The starting design is an antibody Fv modelled against an SH3b domain-containing protein from Streptomycetaceae. All structures here are computed, and every verdict on binding comes from a prediction rather than a measurement.

Target: MAMDEHTDIATDATTDATTDAAADVSEDVAALAGSDDVTRYPIAPGYRVNVRTGPGTKYGIVRTLPYGMKIPVYCQKPGERVTGPYGTSNIWDNIANGQFVADAYVHTGSDGYIAPRCD

Starting design: VH: EVQLVQSGAEVKKPGESLKISCKGSGYTFTINRIGWVRQMPGKGLEWMGVIYLENSFTRYSPSFQGQVTISADKSISTAYLQWSSLKASDTAMYYCARIISIRYRKRQRYFMYVWGKGTTVTVSS VL: QSVLTQPPSASGTPGQRVTISCSGSSSNIGDGLVYWYQQLPGTAPKLFIYRDNKRPSGVPDRFSGSKSGTSASLAISGLRSEDEADYYCAAYDYSGSNIVFGTGTKVTVL

Here is the predicted structure of the unmutated complex.
């Protein structure tokens, strides 16, 4: 499952700029505003993922996410390198004020930053 | 009509506290994010930060981190900008705006769409 | 430390074309989308161009935007006296993780 969901190179290289740009080019700003939402990403299937107070496993656990939960990613920042089903990464996802999840457990469709940097 | 309604002008002295508001109209059923912008007299626009109304998640511009507090009351679709101790240099026009997210090159990007009319804050002894 | 650079002023006579440049970096304009705001004297900014070159409904078609590399441009063709305003470019900057504005350009109609 992780291998199939981690074919990021083919997805990133061929569809990112073209698909997103093409989808948005003809859309009126009022329609963009009407469909505006908070994008959510699923955690890796079969995992319960810890929510930390900072970008590392030495920070306290706030809670552990239920299986299959979709989470918002408000910003991202570098921290401890973690190996998970989506590879090894030092990216940590901010999912609420003071709450971070290792990106290696979050299916964003990209190995890099997909949300604003926290700092 | 859809709009952001900001609280009225304020005249304050240094050291006083202040909380100004920005309320979405009742016709906007989902306002996800409100951003704040400062404009000092005769100067340009400065982005201050954003708040997500659903859970009060906030992000501040580095220049404003620790200088102001952005907060919200989701139940009345209202965002706030607050100072615990005003300075003369806080004299400015303060705008709020609805922040729209779009996905571009697999990343979220933000822009300001609908703006409030602004709240003038004057801080003088 | 992200700021988008604009000329402080631009001017033209009625009917002329005025172009306003906006210079940024690879972490903002080069990686993302550019927005333009018109601010008439004493009023709030209004979105005039979004996503580099799109106009919201109600914005005259004499306003156009373009982007190349790390720079963007707003053009006003057929300049009119009501176009006299301050114009700001804006973009999202990923290195600073914030919206950044241009320094602003005052357009004067002579």
């Amino acid at each position: 499952m992780a291998m199939d969901e981690h074919t990021d190179i083919a997805t990133d290289a061929t569809t990112d700029a073209t698909t997103d740009a093409a989808a948005d080019v003809s859309e009126d700003v009022a329609a963009l505003a009407g469909s505006d939402d908070v994008t959510r990403y699923p955690i890796a299937p079969g995992y319960r993922v810890n929510v930390r107070t900072g970008p590392g496993t030495k920070y306290g656990i706030v809670r552990t996410l239920p299986y299959g939960m979709k989470i918002p990613v408000y910003c991202q920042k570098p921290g401890e390198r973690v190996t998970g089903p989506y590879g090894t990464s030092n990216i940590w996802d901010n999912i609420a004020n003071g709450q971070f999840v290792a990106d290696a457990y979050v299916h964003t469709g990209s190995d890099g930053y997909i949300a604003p940097r926290c700092d | 009509e859809v709009q952001l309604v900001q609280s009225g002008a304020e005249v304050k002295k240094p050291g006083e506290s202040l909380k100004i508001s920005c309320k979405g109209s009742g016709y906007t059923f989902t306002i996800n994010r409100i951003g704040w912008v400062r404009q000092m007299p005769g100067k340009g626009l400065e982005w201050m930060g954003v708040i997500y109304l659903e859970n009060s998640f906030t992000r501040y511009s580095p220049s404003f981190q620790g200088q102001v507090t952005i907060s919200a009351d989701k139940s009345i679709s209202t965002a706030y900008l607050q100072w615990s101790s005003l300075k003369a240099s806080d004299t400015a026009m303060y705008y709020c705006a609805r922040i729209i997210s779009i996905r571009y090159r697999k990343r979220q990007r933000y822009f300001m769409y609908v703006w409030g009319k602004g709240t003038t804050v004057t801080v003088s002894s | 430390q992200s700021v988008l650079t604009q000329p402080p002023s631009a001017s033209g006579t009625p009917g002329q074309r005025v172009t306003i440049s906006c210079s940024g970096s690879s972490s903002n304009i080069g990686d993302g989308l550019v927005y333009w705001y018109q601010q008439l004297p004493g009023t709030a900014p209004k979105l005039f161009i979004y996503r580099d070159n799109k106009r919201p409904s109600g914005v005259p078609d004499r306003f156009s935007g373009s982007k190349s590399g790390t720079s963007a441009s707003l053009a006003i063709s057929g300049l009119r006296s009501e176009d006299e305003a301050d114009y700001y470019c804006a973009a999202y900057d990923y290195s600073g993780s914030n919206i950044v504005f241009g320094t602003g350009t005052k357009v004067t109609v002579l």

Residues are numbered sequentially along each chain, without an antibody numbering scheme. Heavy and light residues belong to the binder, and all others to the target.

Heavy CDR-H1 meets the acidic loop at D36 and D37, while CDR-H2 lies against Y74 and its neighbors. The long CDR-H3 reaches from the helical residues V29 and A33 to I114 and P116 near the target's C-terminus. Light CDR-L2 sits by D24 and V29, and CDR-L3 by P116 and R117. Each mutant is made from, and compared with, the best design so far, called the parent sequence.

## Heavy R98E and Y104N

In CDR-H3, heavy R98 rests on A33 and hydrogen-bonds to its backbone, while heavy Y104 grazes D20. Should I expect R98E with Y104N to boost binding?

No, expect a steep decline. The model finds no reliable pose. Glutamate cannot donate arginine's hydrogen bond and brings negative charge to an acidic surface, though Y104N may share the blame.

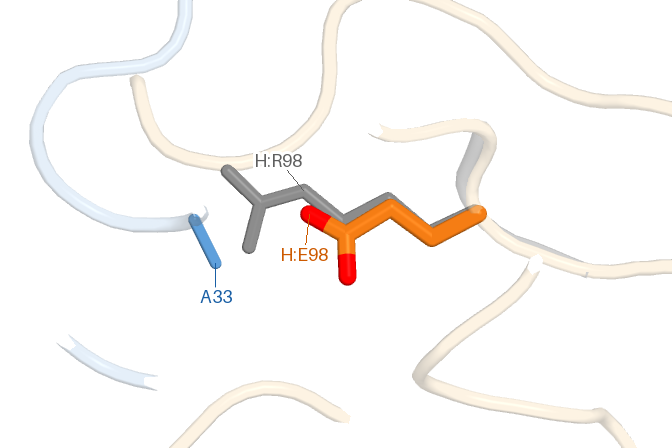
Heavy R98E laid onto the parent pose beside A33, with the old side chain gray, the new one orange and target residues blue. In every panel, a dashed line is a polar contact in that particular model; only those that persist from model to model count as bonds in the text.

## Heavy R59Q

Heavy R59, in CDR-H2, hydrogen-bonds to the backbone of R117. Could you tell me whether R59Q tends to improve or spoil binding?

It improves predicted binding, and this mutant becomes the parent sequence. Glutamine makes the same bond, so the contacts do not explain the gain. Removing a positive charge near R117 may help.

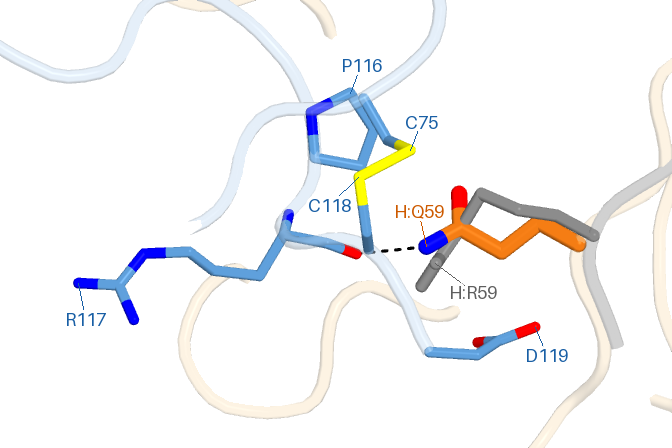
Heavy R59Q with target residues P116, R117 and C118.

## Heavy Q108R

Heavy Q108, in CDR-H3, hydrogen-bonds to T39 and pairs backbone to backbone with I114. If we swap in Q108R, does the binder hold on any differently?

Yes, it is predicted to lose much of its hold, and its placement becomes uncertain. Arginine can make the same backbone bond in principle, but its longer, charged side chain may not fit where the chains come so close.

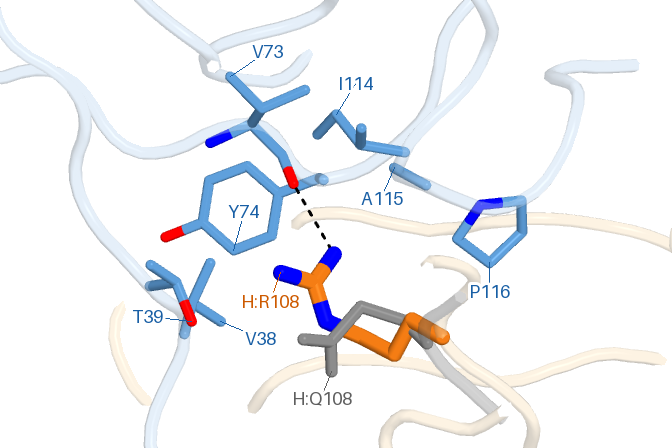
Heavy Q108R with target residues T39 and I114.

## Heavy N32Y and Q108R

Heavy N32, in CDR-H1, bonds to both the side chain and backbone of D36 and lies against D37 and V38. Heavy Q108 holds T39 and I114. Should I expect a boost from N32Y with Q108R?

No, a large decline is predicted, with no dependable pose. Q108R does that alone, so we learn only that N32Y does not rescue it.

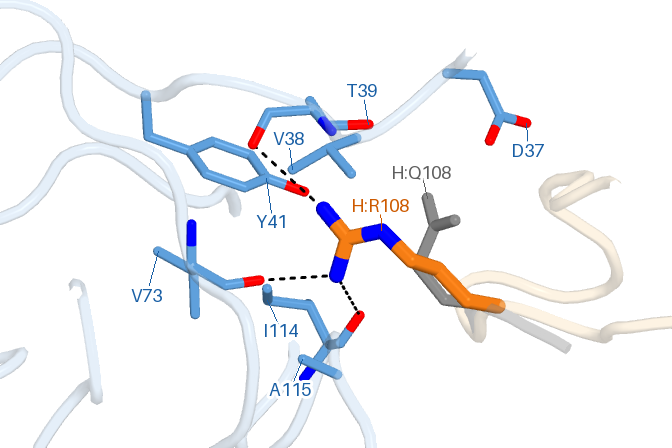
Heavy Q108R with target residues D37, T39 and I114.

## Heavy S101R and light P56R

Heavy S101, in CDR-H3, bonds to D36 through its backbone, and light P56, in CDR-L2, leans on V29. Does combining S101R and P56R tend to improve or spoil binding?

It spoils predicted binding badly, leaving no convincing complex. Arginines might seem to suit an acidic target, but either could crowd a close contact made by a small residue.

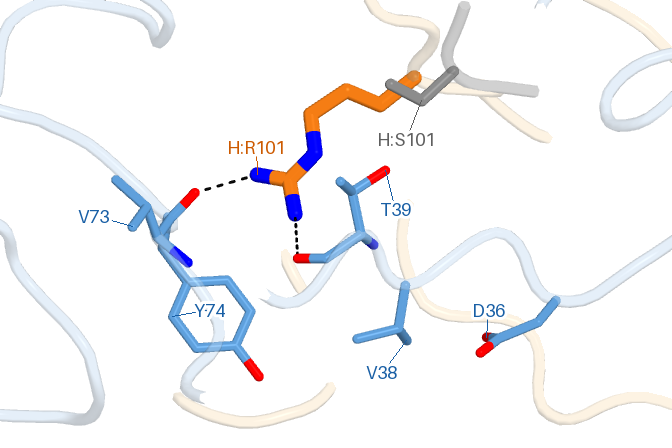
Heavy S101R with target residues D36 and V38.

## Light S97T

Light S97, in CDR-L3, sits against P116 and hydrogen-bonds to the backbone of R117. With S97T swapped in, does the binder's hold change?

Yes, the modelled hold is weaker, and serine stays. Threonine touches R117 but loses both the hydrogen bond and the P116 contact. Its extra methyl group probably keeps the hydroxyl from lining up.

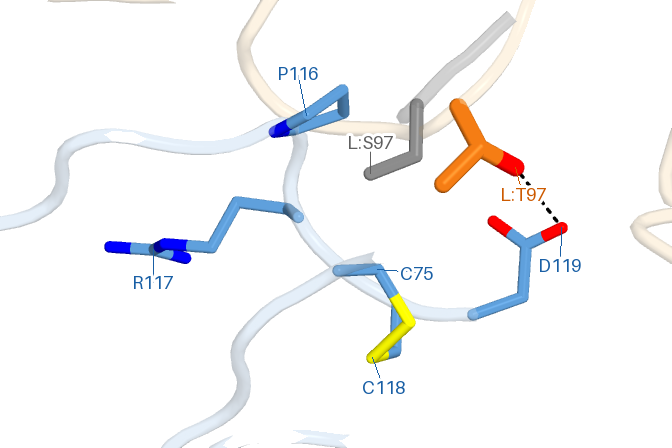
Light S97T near P116 and R117, with the old binder laid onto the new pose.

## Heavy F57L and Y110V

Heavy F57, in CDR-H2, covers Y74, C75 and N94, while heavy Y110, in CDR-H3, just brushes P116. Should I expect F57L with Y110V to strengthen binding?

No, expect a sharp drop, with no trustworthy pose. Both edits replace a flat ring with a smaller branched group, which probably covers less surface. Their effects cannot be separated.

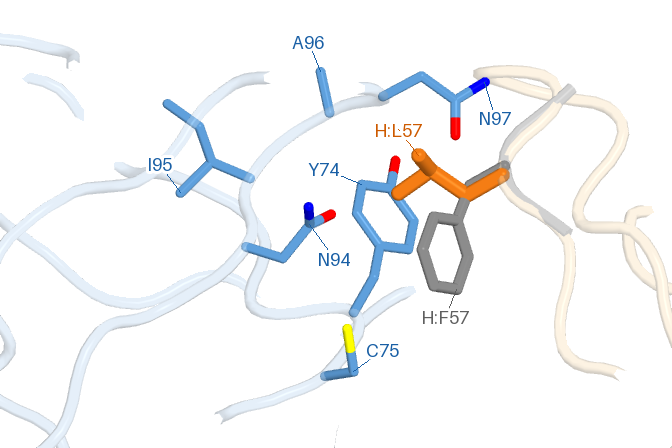
Heavy F57L laid onto the parent pose beside Y74, C75 and N94.

## Heavy Q59W and light S97F

Heavy Q59 and light S97 both hydrogen-bond to the backbone of R117, and the serine also touches P116. Would Q59W with S97F tend to improve or spoil binding?

It spoils it severely in the prediction, which cannot settle on a pose. Two large rings may overfill this polar corner, and phenylalanine has no hydroxyl to replace serine's.

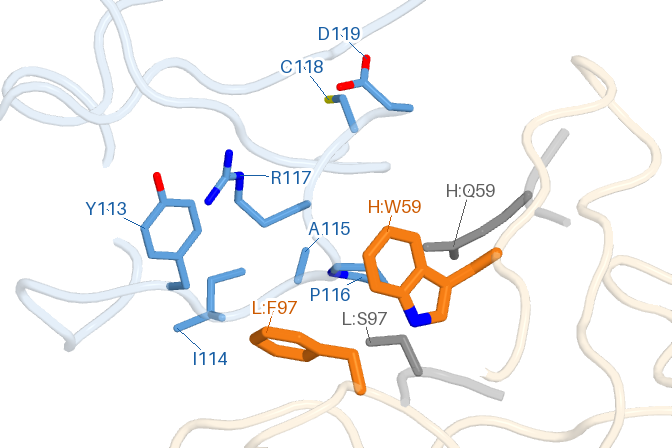
Heavy Q59W and light S97F with target residues P116 and R117.

## Heavy N55L

Heavy N55, in CDR-H2, lies against Y74 and hydrogen-bonds to it. If we swap in N55L, does the binder hold on differently?

Yes, its predicted hold is far weaker, and no clear pose emerges. Leucine is close to asparagine in size but has no polar group, suggesting that the hydrogen bond matters here.

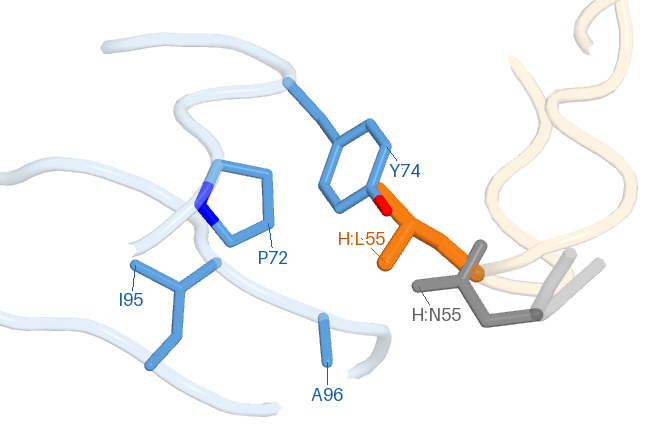
Heavy N55L laid onto the parent pose beside P72 and Y74.

## Heavy F57Y

The ring of heavy F57 rests on the strand residues Y74, C75 and N94. Should I expect F57Y to boost binding?

No, expect a large decline. Tyrosine keeps Y74, touches A96 and N97 and hydrogen-bonds to N94, while the heavy T58 backbone gains a bond to N97. However, the C75 contact goes, heavy N55 stops resting on Y74, and heavy Q108 loses its pairing with I114. Accommodating the hydroxyl seems to shift the binder, costing more than the new bonds return.

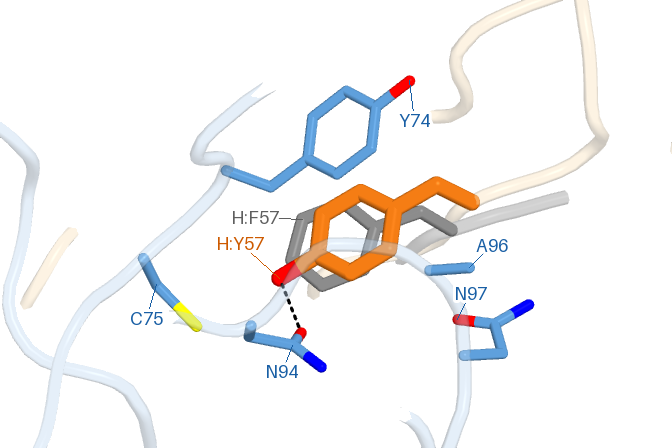
Heavy F57Y with target residues Y74, C75, N94 and N97.

## Heavy N55F and Q108T

Heavy N55 bonds to Y74, and heavy Q108 to T39 and I114. Could you tell me whether N55F with Q108T improves or spoils binding?

It greatly spoils predicted binding, and the pose is unresolved. Like leucine, phenylalanine cannot supply the bond to Y74. That may be enough, so threonine's own effect is unknown.

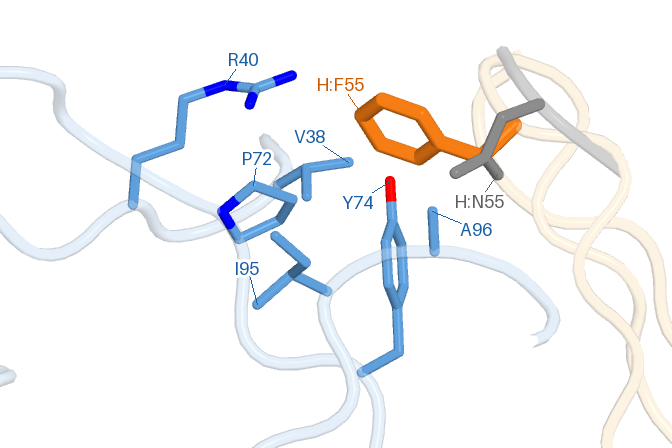
Heavy N55F laid onto the parent pose beside P72 and Y74.

## Heavy N32Y and light K54H

Heavy N32 nestles against D36, D37 and V38, while light K54, in CDR-L2, hardly reaches S26. If we swap in N32Y and K54H, does the hold change?

Yes, the binder is predicted to hold on far less well, without a credible pose. A bulky tyrosine disrupting the bonds to D36 is the likelier cause, but neither edit is isolated.

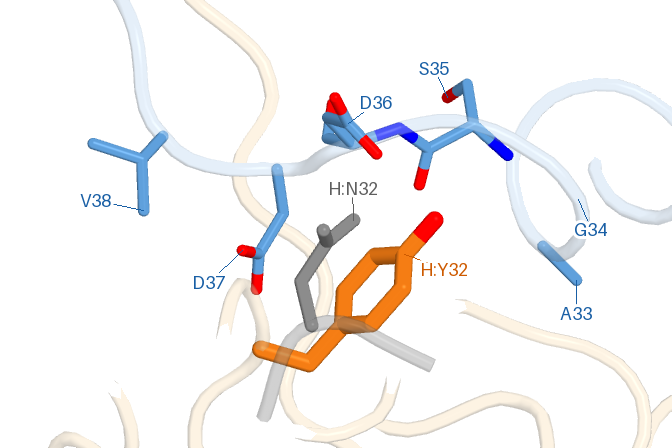
Heavy N32Y with target residues D36, D37 and V38.

## Heavy F29S and light G32S

Neither heavy F29, in CDR-H1, nor light G32, in CDR-L1, keeps steady contact with the target. Should I expect F29S with G32S to boost binding?

Yes, a boost is predicted, and the parent sequence takes both edits. Neither serine makes a lasting contact, and heavy Q108 even loses its bond to T39. The contacts leave the gain unexplained, though a change in loop shape is possible.

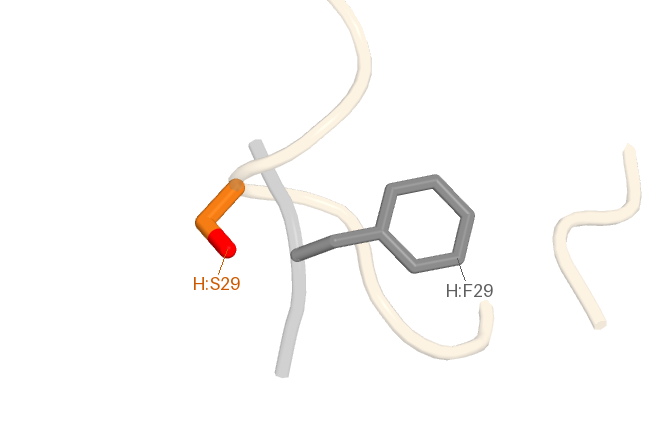
Heavy F29S, with no target residue close enough to draw.

## Heavy Y110F and light Y92W

Heavy Y110, in CDR-H3, and light Y92, in CDR-L3, both press on P116. Does Y110F with Y92W tend to improve or spoil binding?

It improves computed binding, and both edits join the parent sequence. The new rings still meet P116. Proline stacks well on aromatic faces, so a less polar ring and a broader one may enclose it better, though the credit cannot be divided.

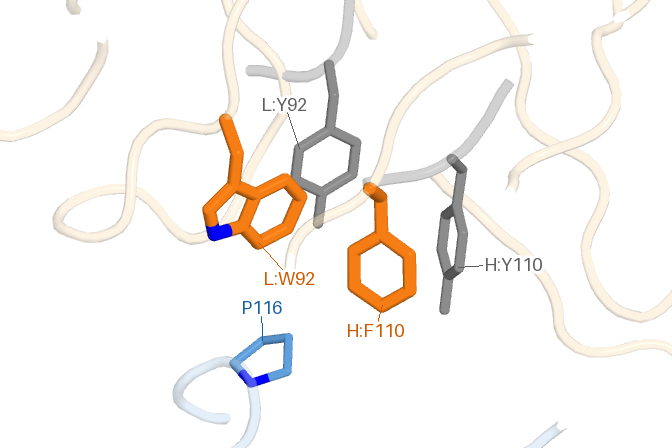
Heavy Y110F and light Y92W with target residue P116.

## Heavy R103Y and R105H

In CDR-H3, heavy R103 lies against D20, forms a salt bridge with it and hydrogen-bonds to Y41. Heavy R105 has no steady partner. With R103Y and R105H swapped in, does the binder hold on differently?

Yes, much of its predicted hold goes. Tyrosine keeps the Y41 bond but loses D20, and histidine finds no partner. The missing salt bridge is a plausible cause, although both edits reduce positive charge near an acidic stretch.

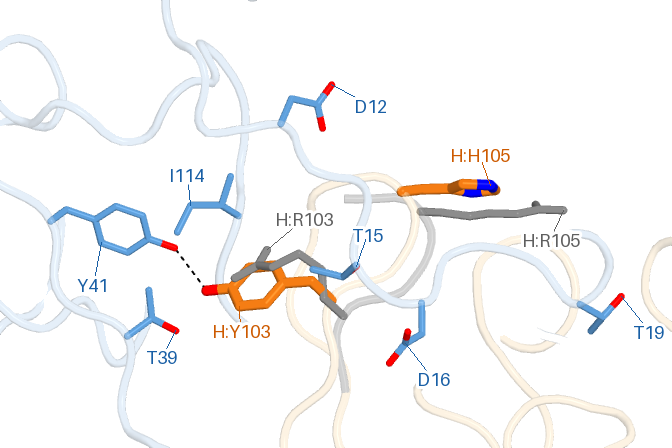
Heavy R103Y and R105H with target residues D16, T19 and Y41.

## Heavy N32Y and Q108R on the updated parent

Heavy N32 still holds D36, D37 and V38, while heavy Q108 now has only its backbone bond to I114. Should I expect a boost from N32Y with Q108R here?

No, expect a steep decline, again without a reliable pose. The T39 bond is already absent, so poor fit of the larger side chains is a likelier explanation.

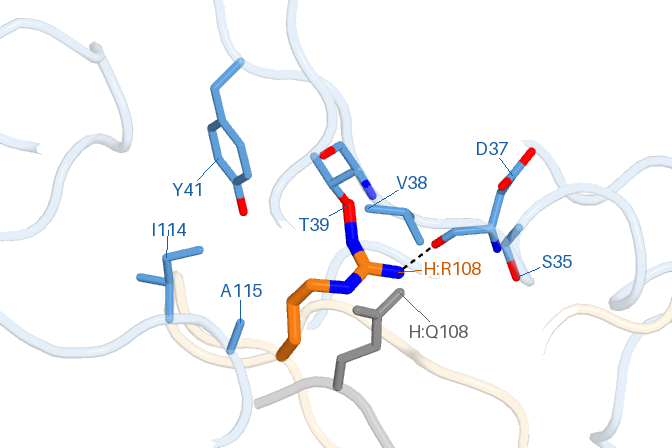
Heavy Q108R with target residues T39, I114 and A115.

## What the target asks of a binder

The best design carries heavy F29S, R59Q and Y110F with light G32S and Y92W. Its predicted binding is far better than the start's, and its interface is modelled with confidence.

Final design: VH: EVQLVQSGAEVKKPGESLKISCKGSGYTSTINRIGWVRQMPGKGLEWMGVIYLENSFTQYSPSFQGQVTISADKSISTAYLQWSSLKASDTAMYYCARIISIRYRKRQRFFMYVWGKGTTVTVSS VL: QSVLTQPPSASGTPGQRVTISCSGSSSNIGDSLVYWYQQLPGTAPKLFIYRDNKRPSGVPDRFSGSKSGTSASLAISGLRSEDEADYYCAAWDYSGSNIVFGTGTKVTVL

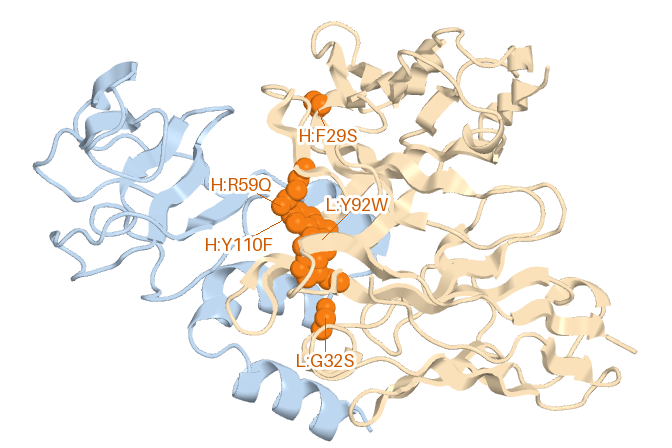
The final complex, with the target pale blue, the binder pale orange and the changed side chains as orange spheres.

The predictions favor compact polar residues where hydrogen bonds are made at close range: asparagine at heavy 55 for Y74, and glutamine at heavy 59 and serine at light 97 for the R117 backbone. They favor phenylalanine at heavy 57 and keeping glutamine at heavy 108, beside I114. Paired edits, which are less conclusive, support asparagine at heavy 32, arginine at heavy 98 and 103, and phenylalanine at heavy 110 with tryptophan at light 92 around P116.

The salt bridges from heavy R33 to D36, heavy E54 to R40 and light R51 to D24 persist in the model but are untested, as are the rings of heavy F111, heavy Y113 and light Y50 against V29.

The predictions argue against extra bulk at close contacts, nonpolar replacements for hydrogen-bonding side chains, and arginine added merely because the target is acidic. Even one added hydroxyl at heavy 57 or methyl at light 97 lowers predicted binding.